# Shaping an antibody Fv against insect LSm1

The target was U6 snRNA-associated Sm-like protein LSm1 from Neoptera, a member of the Sm-like family of RNA-binding proteins. The site covered a largely hydrophobic face of its β-sheet, together with neighbouring loops and the N-terminal helix.

Target sequence: MNILPGTASLLEELDKKLMVLLRDGRTLIGYLRSVDQFANIVLHRTIERIHVGKEYGDIPRGIFIVRGENVVLLGEIDRDKERDLPLTEVSVDDILDAQRREQELKQDQKRLINKTLKERGLSYIPDMGHDDMF

Starting Fv: VH: QVQLQQSGPRLVRPSQTLSLTCAISGDSVTSSRSVWSWIRQSPSRGLEWLGRTWFYGEWFNYYAVSVKSRITVNPDTSRNQFTLQLNSVTPEDTALYYCARSSVGRGSGLYFDYWGQGTLVTVSS VL: QSALTQPASVSGSPGQSITISCTGTSSDVRSLNFVSWYQQHPDKAPKVLLYDVSKRASGVSSRFSGSKSGNTASLTISGLQAEDQADYHCSSLSLNEGEVFGGGTKLTVL

Backbone model:
Amino acid sequence: MNILPGTASLLEELDKKLMVLLRDGRTLIGYLRSVDQFANIVLHRTIERIHVGKEYGDIPRGIFIVRGENVVLLGEIDRDKERDLPLTEVSVDDILDAQRREQELKQDQKRLINKTLKERGLSYIPDMGHDDMF
Amino acid sequence: QVQLQQSGPRLVRPSQTLSLTCAISGDSVTSSRSVWSWIRQSPSRGLEWLGRTWFYGEWFNYYAVSVKSRITVNPDTSRNQFTLQLNSVTPEDTALYYCARSSVGRGSGLYFDYWGQGTLVTVSS
Amino acid sequence: QSALTQPASVSGSPGQSITISCTGTSSDVRSLNFVSWYQQHPDKAPKVLLYDVSKRASGVSSRFSGSKSGNTASLTISGLQAEDQADYHCSSLSLNEGEVFGGGTKLTVL
Repeated sequence: MNILPGTASLLEELDKKLMVLLRDGRTLIGYLRSVDQFANIVLHRTIERIHVGKEYGDIPRGIFIVRGENVVLLGEIDRDKERDLPLTEVSVDDILDAQRREQELKQDQKRLINKTLKERGLSYIPDMGHDDMF
Repeated sequence: QVQLQQSGPRLVRPSQTLSLTCAISGDSVTSSRSVWSWIRQSPSRGLEWLGRTWFYGEWFNYYAVSVKSRITVNPDTSRNQFTLQLNSVTPEDTALYYCARSSVGRGSGLYFDYWGQGTLVTVSS
Repeated sequence: QSALTQPASVSGSPGQSITISCTGTSSDVRSLNFVSWYQQHPDKAPKVLLYDVSKRASGVSSRFSGSKSGNTASLTISGLQAEDQADYHCSSLSLNEGEVFGGGTKLTVL
């Protein structure tokens, strides 16, 4: 089987624990099982990590297939770096509730900004920058 | 606003370790919204991304294949900075070194929105 | 060789429009979804102009625009001005190498 040039270096990462950030903002952490000739990535023992403020929670996802075109950021866990940061793991239900609450606050702020601009006869013209995380 | 201030030696001898520091103001090295990279520039190779470190529940890194065996990018949370360590340097590592930030956002790719001022490092006997 | 190919130089007269190309191989097609463009004046750090192919960074003039067709991204500068004389770099994600930059394009304003 011929391995396409763009995928040869990624094969060195087989069975390593990776973080993959997707275009839609989801973060996957899992072990690299395979990479195909189209750069589709298969992860196993995969979690989706949600991070809100100083809390995080992990949703089990099992075997997860990622199309290479949806990858924004890729990297390995650094097992030698400090793990005692001031973050608290919470349950899946709690982190989903926290995420929903954060999203609601952002939508309320967005509505207030648009209302204020409209009252002054202005239009909101999105300026460049990354969207804020939820 | 975010500012990146670089420091480190400008002359390093072959076989030694190149160490550079990037101090961050206006953001945190532990921000889950930020990714911290080192990039270098030389006349022969142009801009060359070397590696990144970032925090998202845990610390993660990724390194360019060309330097992977020799590079470490380390955060320093107490000083709000991150460092480049490149071992066993040769004259081919002579370059202008930049630190840079990328922001993590929904629906967007990463791009380098803030850069340090640059540090010219010469590797020579 | 870089996985992103740019012309070594382009030139134009004040007031004209110019286009700089950035071409990836077919194995890099997905990296062109996140192409970014940087302007670099002599002795200065690069400055981001565009990201995600066509989105302008904060404070960047609307004279700078971006597009993509197939495996080629393009930066277009309309209403060319003397201060646009600089080096221009494209960049994109590479699954194997992390991030890659094109070789750069020197723009000369005649």

All structures and outcomes here were computed, and none was measured. Numbering runs sequentially along each chain and follows no antibody scheme.

At the start, CDR-H2 lay across target M19 and L73–I77 and paired its backbone with target E76 and D78. CDR-H3 and the light chain met the target around R23 and V72, with CDR-L3 reaching the helix. Each variant was compared with the working design, meaning the best so far.

## 1. Heavy-chain Y111D, light-chain S58N

The variant with heavy-chain Y111D and light-chain S58N was predicted to bind about as well as the start. Neither original residue had a steady partner, and the new CDR-H3 aspartate only grazed target H130. Contacts shifted elsewhere to no net benefit, and neither substitution was kept.

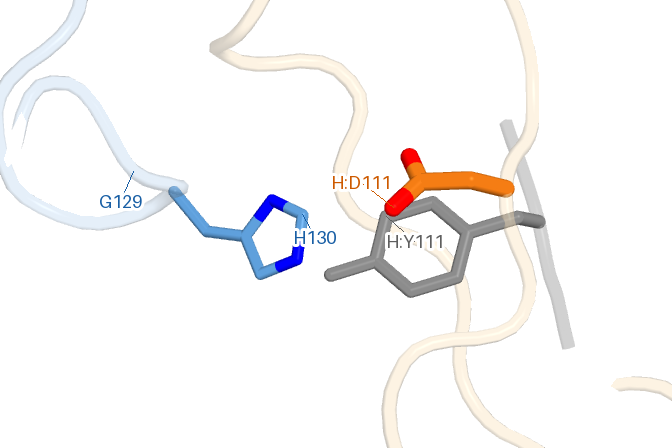
Heavy-chain Y111D near target G129 and H130, with the old side chain gray, the new one orange and target residues blue. Only one of the repeated predictions is pictured each time, with dashes for its possible hydrogen bonds; the text goes by what most predictions agree on, which may be fewer bonds.

## 2. Heavy-chain R33V and W54R

Once heavy-chain R33V and W54R were made, the predicted grip was far looser, with no reliable pose. Heavy-chain R33 had lacked a steady contact, whereas W54 had rested on target M19, L73, L74 and G75. Putting a charge on that hydrophobic patch was the likelier cause, and the pair was dropped.

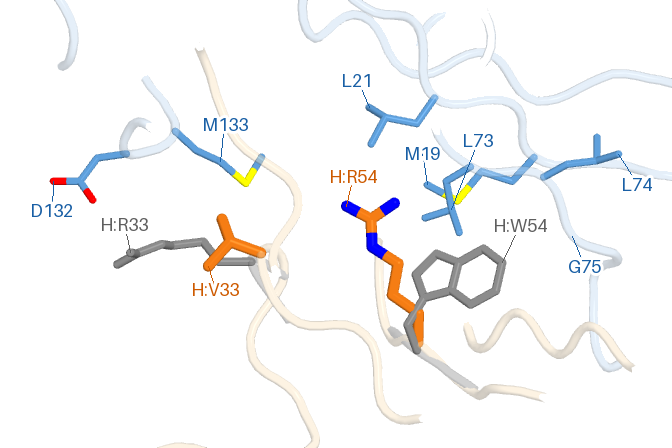
Heavy-chain W54R and R33V laid onto the earlier pose, with target M19, L21, L73–G75, D132 and M133.

## 3. Light-chain R56Y and S58H

Light-chain R56Y and S58H left the modelled hold about as it was. Both sat in CDR-L2, outside the main interface. The tyrosine merely brushed target M128 and the histidine found no partner, so the working design stood.

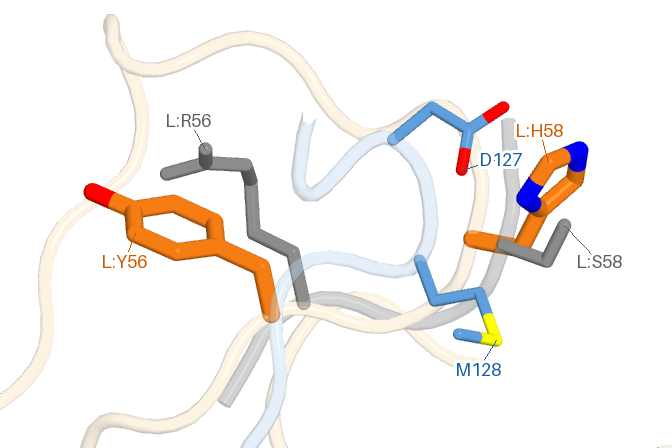
Light-chain R56Y and S58H with target D127 and M128.

## 4. Heavy-chain R33H, light-chain F34W

Taking on heavy-chain R33H and light-chain F34W brought no real change in predicted binding. The CDR-L1 tryptophan preserved the packing against target R23 and V72 and added a hydrogen bond to the V71 backbone, while heavy-chain position 33 stayed free. Despite the extra bond, the variant was not kept.

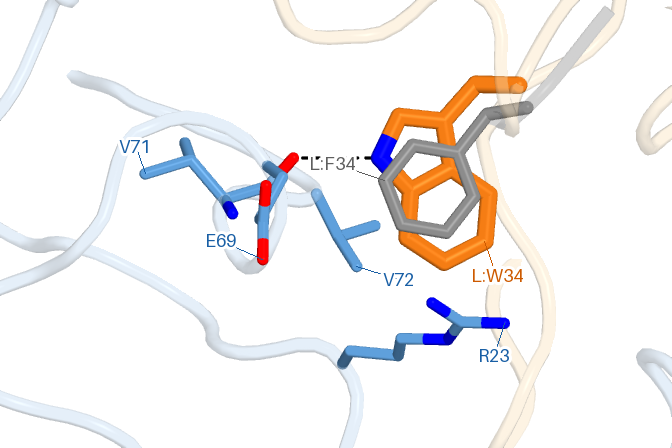
Light-chain F34W beside target R23, E69, V71 and V72.

## 5. Light-chain R30Y and N33Q

For light-chain R30Y and N33Q, the prediction was much the same binding. In CDR-L1, position 30 lost its glancing contact with target F38, and position 33 still skimmed target R23 and E69. These rim positions apparently contributed little, and the working design stayed.

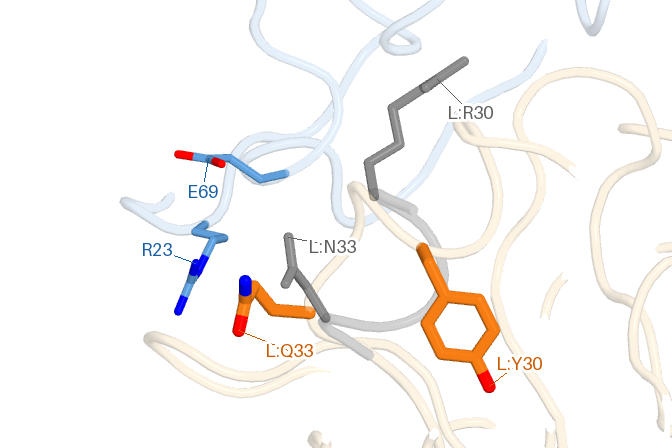
Light-chain R30Y and N33Q near target R23 and E69, with the old binder laid onto the new pose.

## 6. Heavy-chain Y56K, light-chain S27Q

With heavy-chain Y56K and light-chain S27Q in place, the Fv was predicted to grip far more loosely and could not be placed with confidence. The serine had made no steady contact, but the tyrosine had lain against target M19, T27, R49 and H51. Lysine probably spoiled that packing and brought positive charge close to target R49. Both substitutions were discarded.

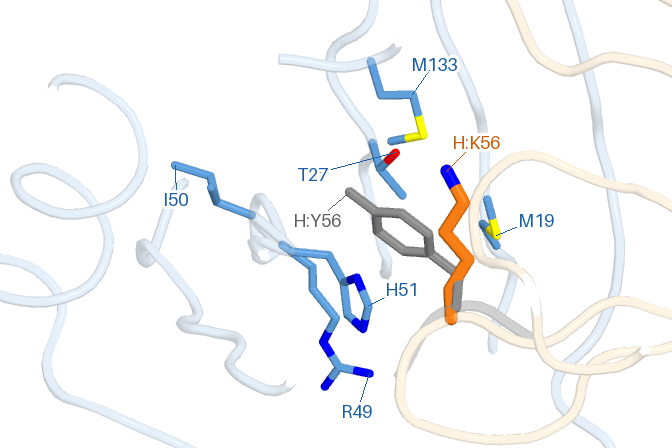
Heavy-chain Y56K laid onto the earlier pose, among target M19, T27, R49 and H51.

## 7. Heavy-chain F55V and F60K

Heavy-chain F55V and F60K left the computed hold looser and the pose uncertain. Heavy-chain F55 had covered target L85 and L87, and heavy-chain F60 had nestled among target M19, I29, E76 and I77. Shrinking one ring and replacing the other with a charge plausibly cost hydrophobic packing, though their shares could not be separated. Neither was retained.

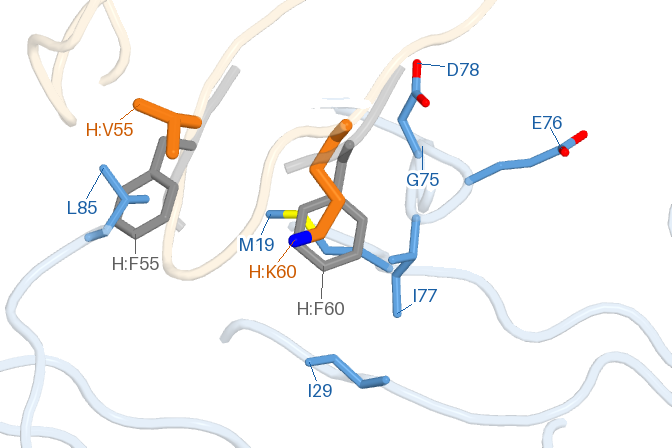
Heavy-chain F60K and F55V with target M19, I29, G75–D78 and L85.

## 8. Light-chain R30Y, F34Q and Y51Q

The result of light-chain R30Y, F34Q and Y51Q was essentially unchanged predicted binding. The new tyrosine now leaned on target F38, G68 and E69. Light-chain Q34 traded packing against target R23 and V72 for a hydrogen bond to the V71 backbone, and light-chain position 51 lost faint contacts with target M128 and H130. Gains and losses may have cancelled, and nothing was carried forward.

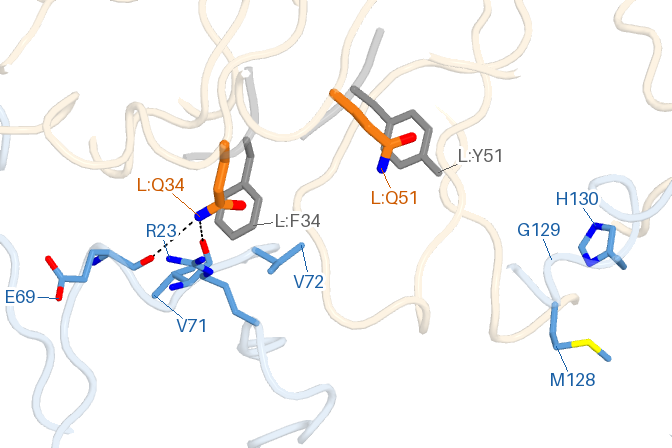
Light-chain F34Q and Y51Q with target R23, E69, V71, V72 and M128–H130.

## 9. Heavy-chain F60M, light-chain Y51A

The variant carrying heavy-chain F60M and light-chain Y51A bound about the same in the model and was set aside. Methionine kept the contacts with target M19, E76 and I77 but missed I29, and the alanine had no steady partner. This suggested that heavy-chain position 60 could do without a ring if it stayed hydrophobic.

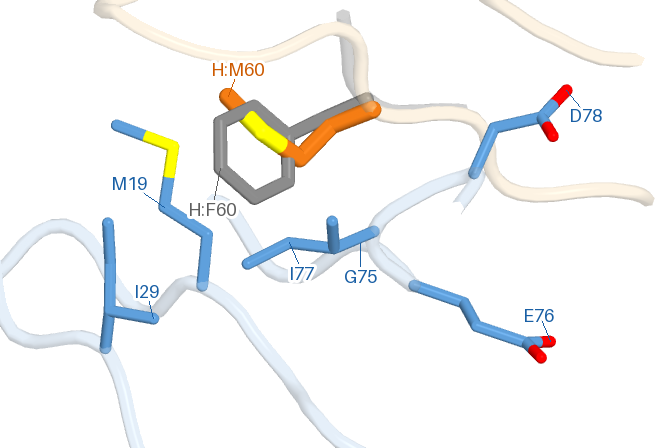
Heavy-chain F60M beside target M19, I29 and G75–D78.

## 10. Heavy-chain R52F and S108Y, light-chain R30D

Once heavy-chain R52F and S108Y and light-chain R30D were introduced, the expected grip was far weaker, and no dependable pose emerged. Heavy-chain R52 had lain on target L73 and hydrogen-bonded to the L74 backbone, a bond that a phenylalanine side chain cannot make. Tyrosine might also have crowded the spot where heavy-chain S108 grazed target R23 and V72, while light-chain R30 had only brushed target F38. The cause remained unresolved, and all three were dropped.

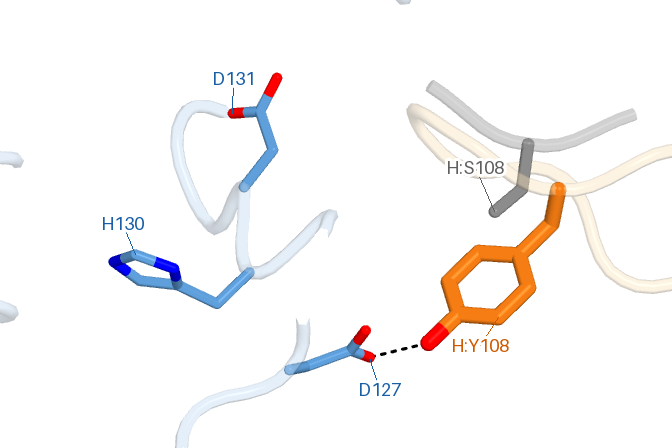
Heavy-chain S108Y with target D127, H130 and D131.

## 11. Heavy-chain Y56M, light-chain L95I

Heavy-chain Y56M and light-chain L95I left the predicted hold about level, so the working design remained. Methionine retained target M19 and H51 while giving up packing on T27 and R49, and isoleucine met target A39 and V71 as leucine had. Heavy-chain position 56 thus seemed to tolerate a slimmer, uncharged side chain.

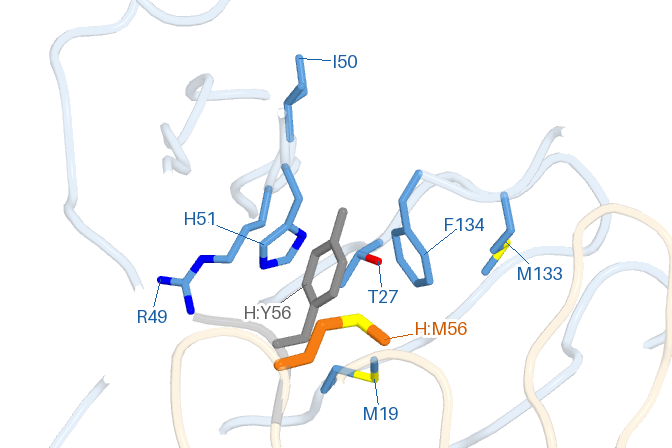
Heavy-chain Y56M among target M19, T27, R49–H51, M133 and F134.

## 12. Heavy-chain V35D, light-chain F34M and R56T

Adopting heavy-chain V35D with light-chain F34M and R56T gave a large predicted loss of binding and no trustworthy pose. Both light-chain positions had tolerated other residues, although methionine could have disturbed the packing against target R23 and V72. Suspicion fell mainly on the aspartate, which put a charge where valine had just reached the hydrophobic target L73. The variant was rejected.

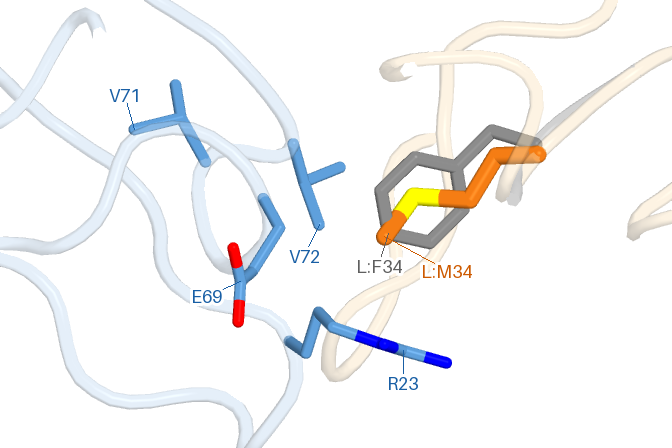
Light-chain F34M laid onto the earlier pose, beside target R23, E69, V71 and V72.

## 13. Heavy-chain W54F and E58D

The heavy-chain W54F and E58D variant was predicted to bind better and became the working design. Phenylalanine kept the tryptophan's contacts with target M19 and L73–G75. The shorter acid held the salt bridge to target R49 and gained another to R83. Nearby, heavy-chain V35 and F60 settled onto target L73 and G75, respectively. A closer fit and the added bridge could both have helped, but neither substitution was tested alone.

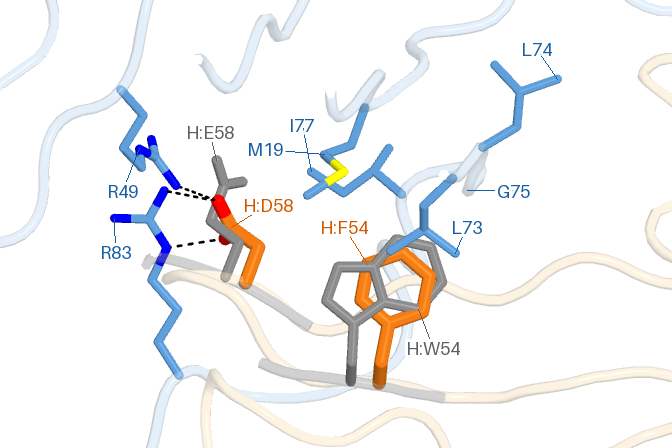
Heavy-chain W54F and E58D with target M19, R49, L73–G75, I77 and R83.

## 14. Heavy-chain F54L and R106P

After heavy-chain F54L and R106P were made, the modelled grip was tighter than the working design's, and both were carried forward. Leucine kept target M19 and L73 but lost L74 and G75. In CDR-H3, arginine had only skimmed target R23, D24 and D132, whereas proline lay against the target's C-terminal M133 and F134. Heavy-chain R33 also reached target F134, and this new packing may have outweighed what leucine gave up.

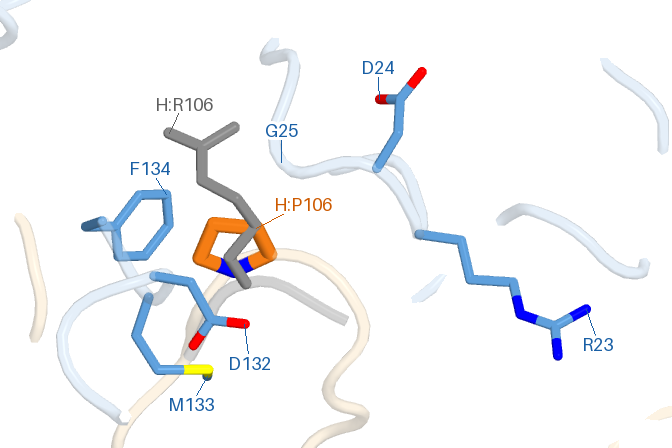
Heavy-chain R106P with target R23–G25 and D132–F134.

## 15. Heavy-chain L54F, F55Y and Y56M

Heavy-chain L54F, F55Y and Y56M left the predicted hold tighter, and all three were kept. The restored phenylalanine recovered target L74 and G75. The new tyrosine retained packing against target L85 and L87, hydrogen-bonded to their backbones and added contact with P86. Methionine shed packing on target T27, R49 and H51 but kept M19 and a backbone hydrogen bond to R49. Heavy-chain G57 also paired with the backbone of target D84. Closer engagement of this target loop was a plausible explanation, although the credit belonged to the set.

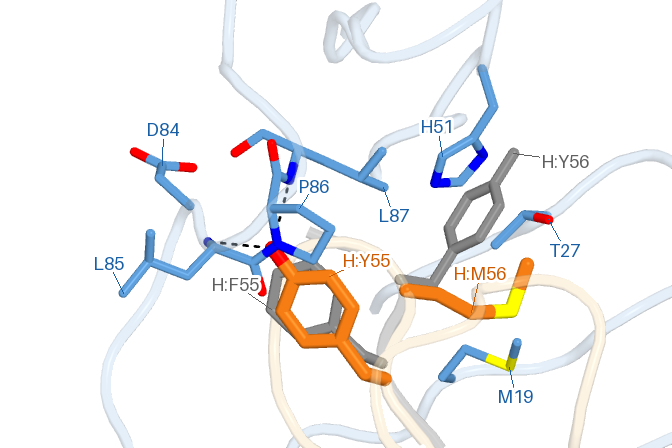
Heavy-chain Y56M and F55Y with target M19, T27, H51 and D84–L87.

## The final design

Variant 15 was the best overall, with a confidently modelled interface and far better predicted binding than the start. It carried heavy-chain W54F, F55Y, Y56M, E58D and R106P. The proline's packing against the target's tail did not persist, so the final contacts did not explain its contribution.

Final Fv: VH: QVQLQQSGPRLVRPSQTLSLTCAISGDSVTSSRSVWSWIRQSPSRGLEWLGRTFYMGDWFNYYAVSVKSRITVNPDTSRNQFTLQLNSVTPEDTALYYCARSSVGPGSGLYFDYWGQGTLVTVSS VL: QSALTQPASVSGSPGQSITISCTGTSSDVRSLNFVSWYQQHPDKAPKVLLYDVSKRASGVSSRFSGSKSGNTASLTISGLQAEDQADYHCSSLSLNEGEVFGGGTKLTVL

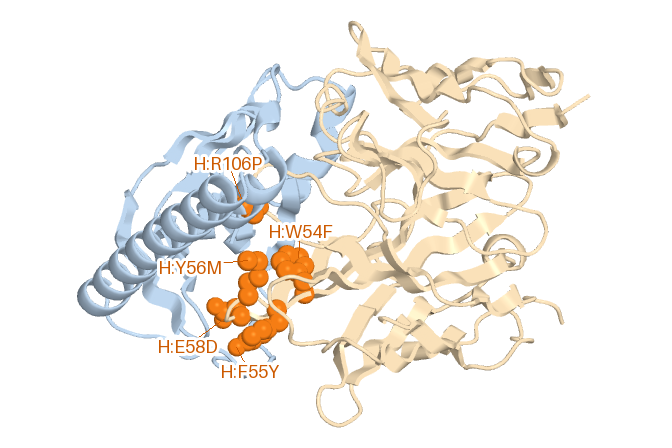
The whole final complex, with the target pale blue, the binder pale orange and side chains that differ from the start as orange spheres.

## What LSm1 wants from a binder

The predictions favored an interface carried by CDR-H2, with hydrophobic side chains gathered around target M19. On the heavy chain, that meant phenylalanine at 54 (leucine also served), methionine or tyrosine at 56, and phenylalanine or methionine at 60. The best combination added heavy-chain Y55 to engage target L85–L87 and heavy-chain D58 to bridge target R49 and R83. It preserved the hydrogen bond from heavy-chain R52 to target L74, and the backbone pairing of heavy-chain W59 and N61 with target D78 and E76.

Light-chain F34, L93, L95 and N96 supported the interface around target V71, V72 and the helix, but no variant with a light-chain substitution improved predicted binding. With the caveat that substitutions always came in groups, the predictions favored keeping heavy-chain R52 and a small residue at heavy-chain 108, and avoiding new charges at heavy-chain 35, 54, 56 and 60, where the binder met the target's hydrophobic face.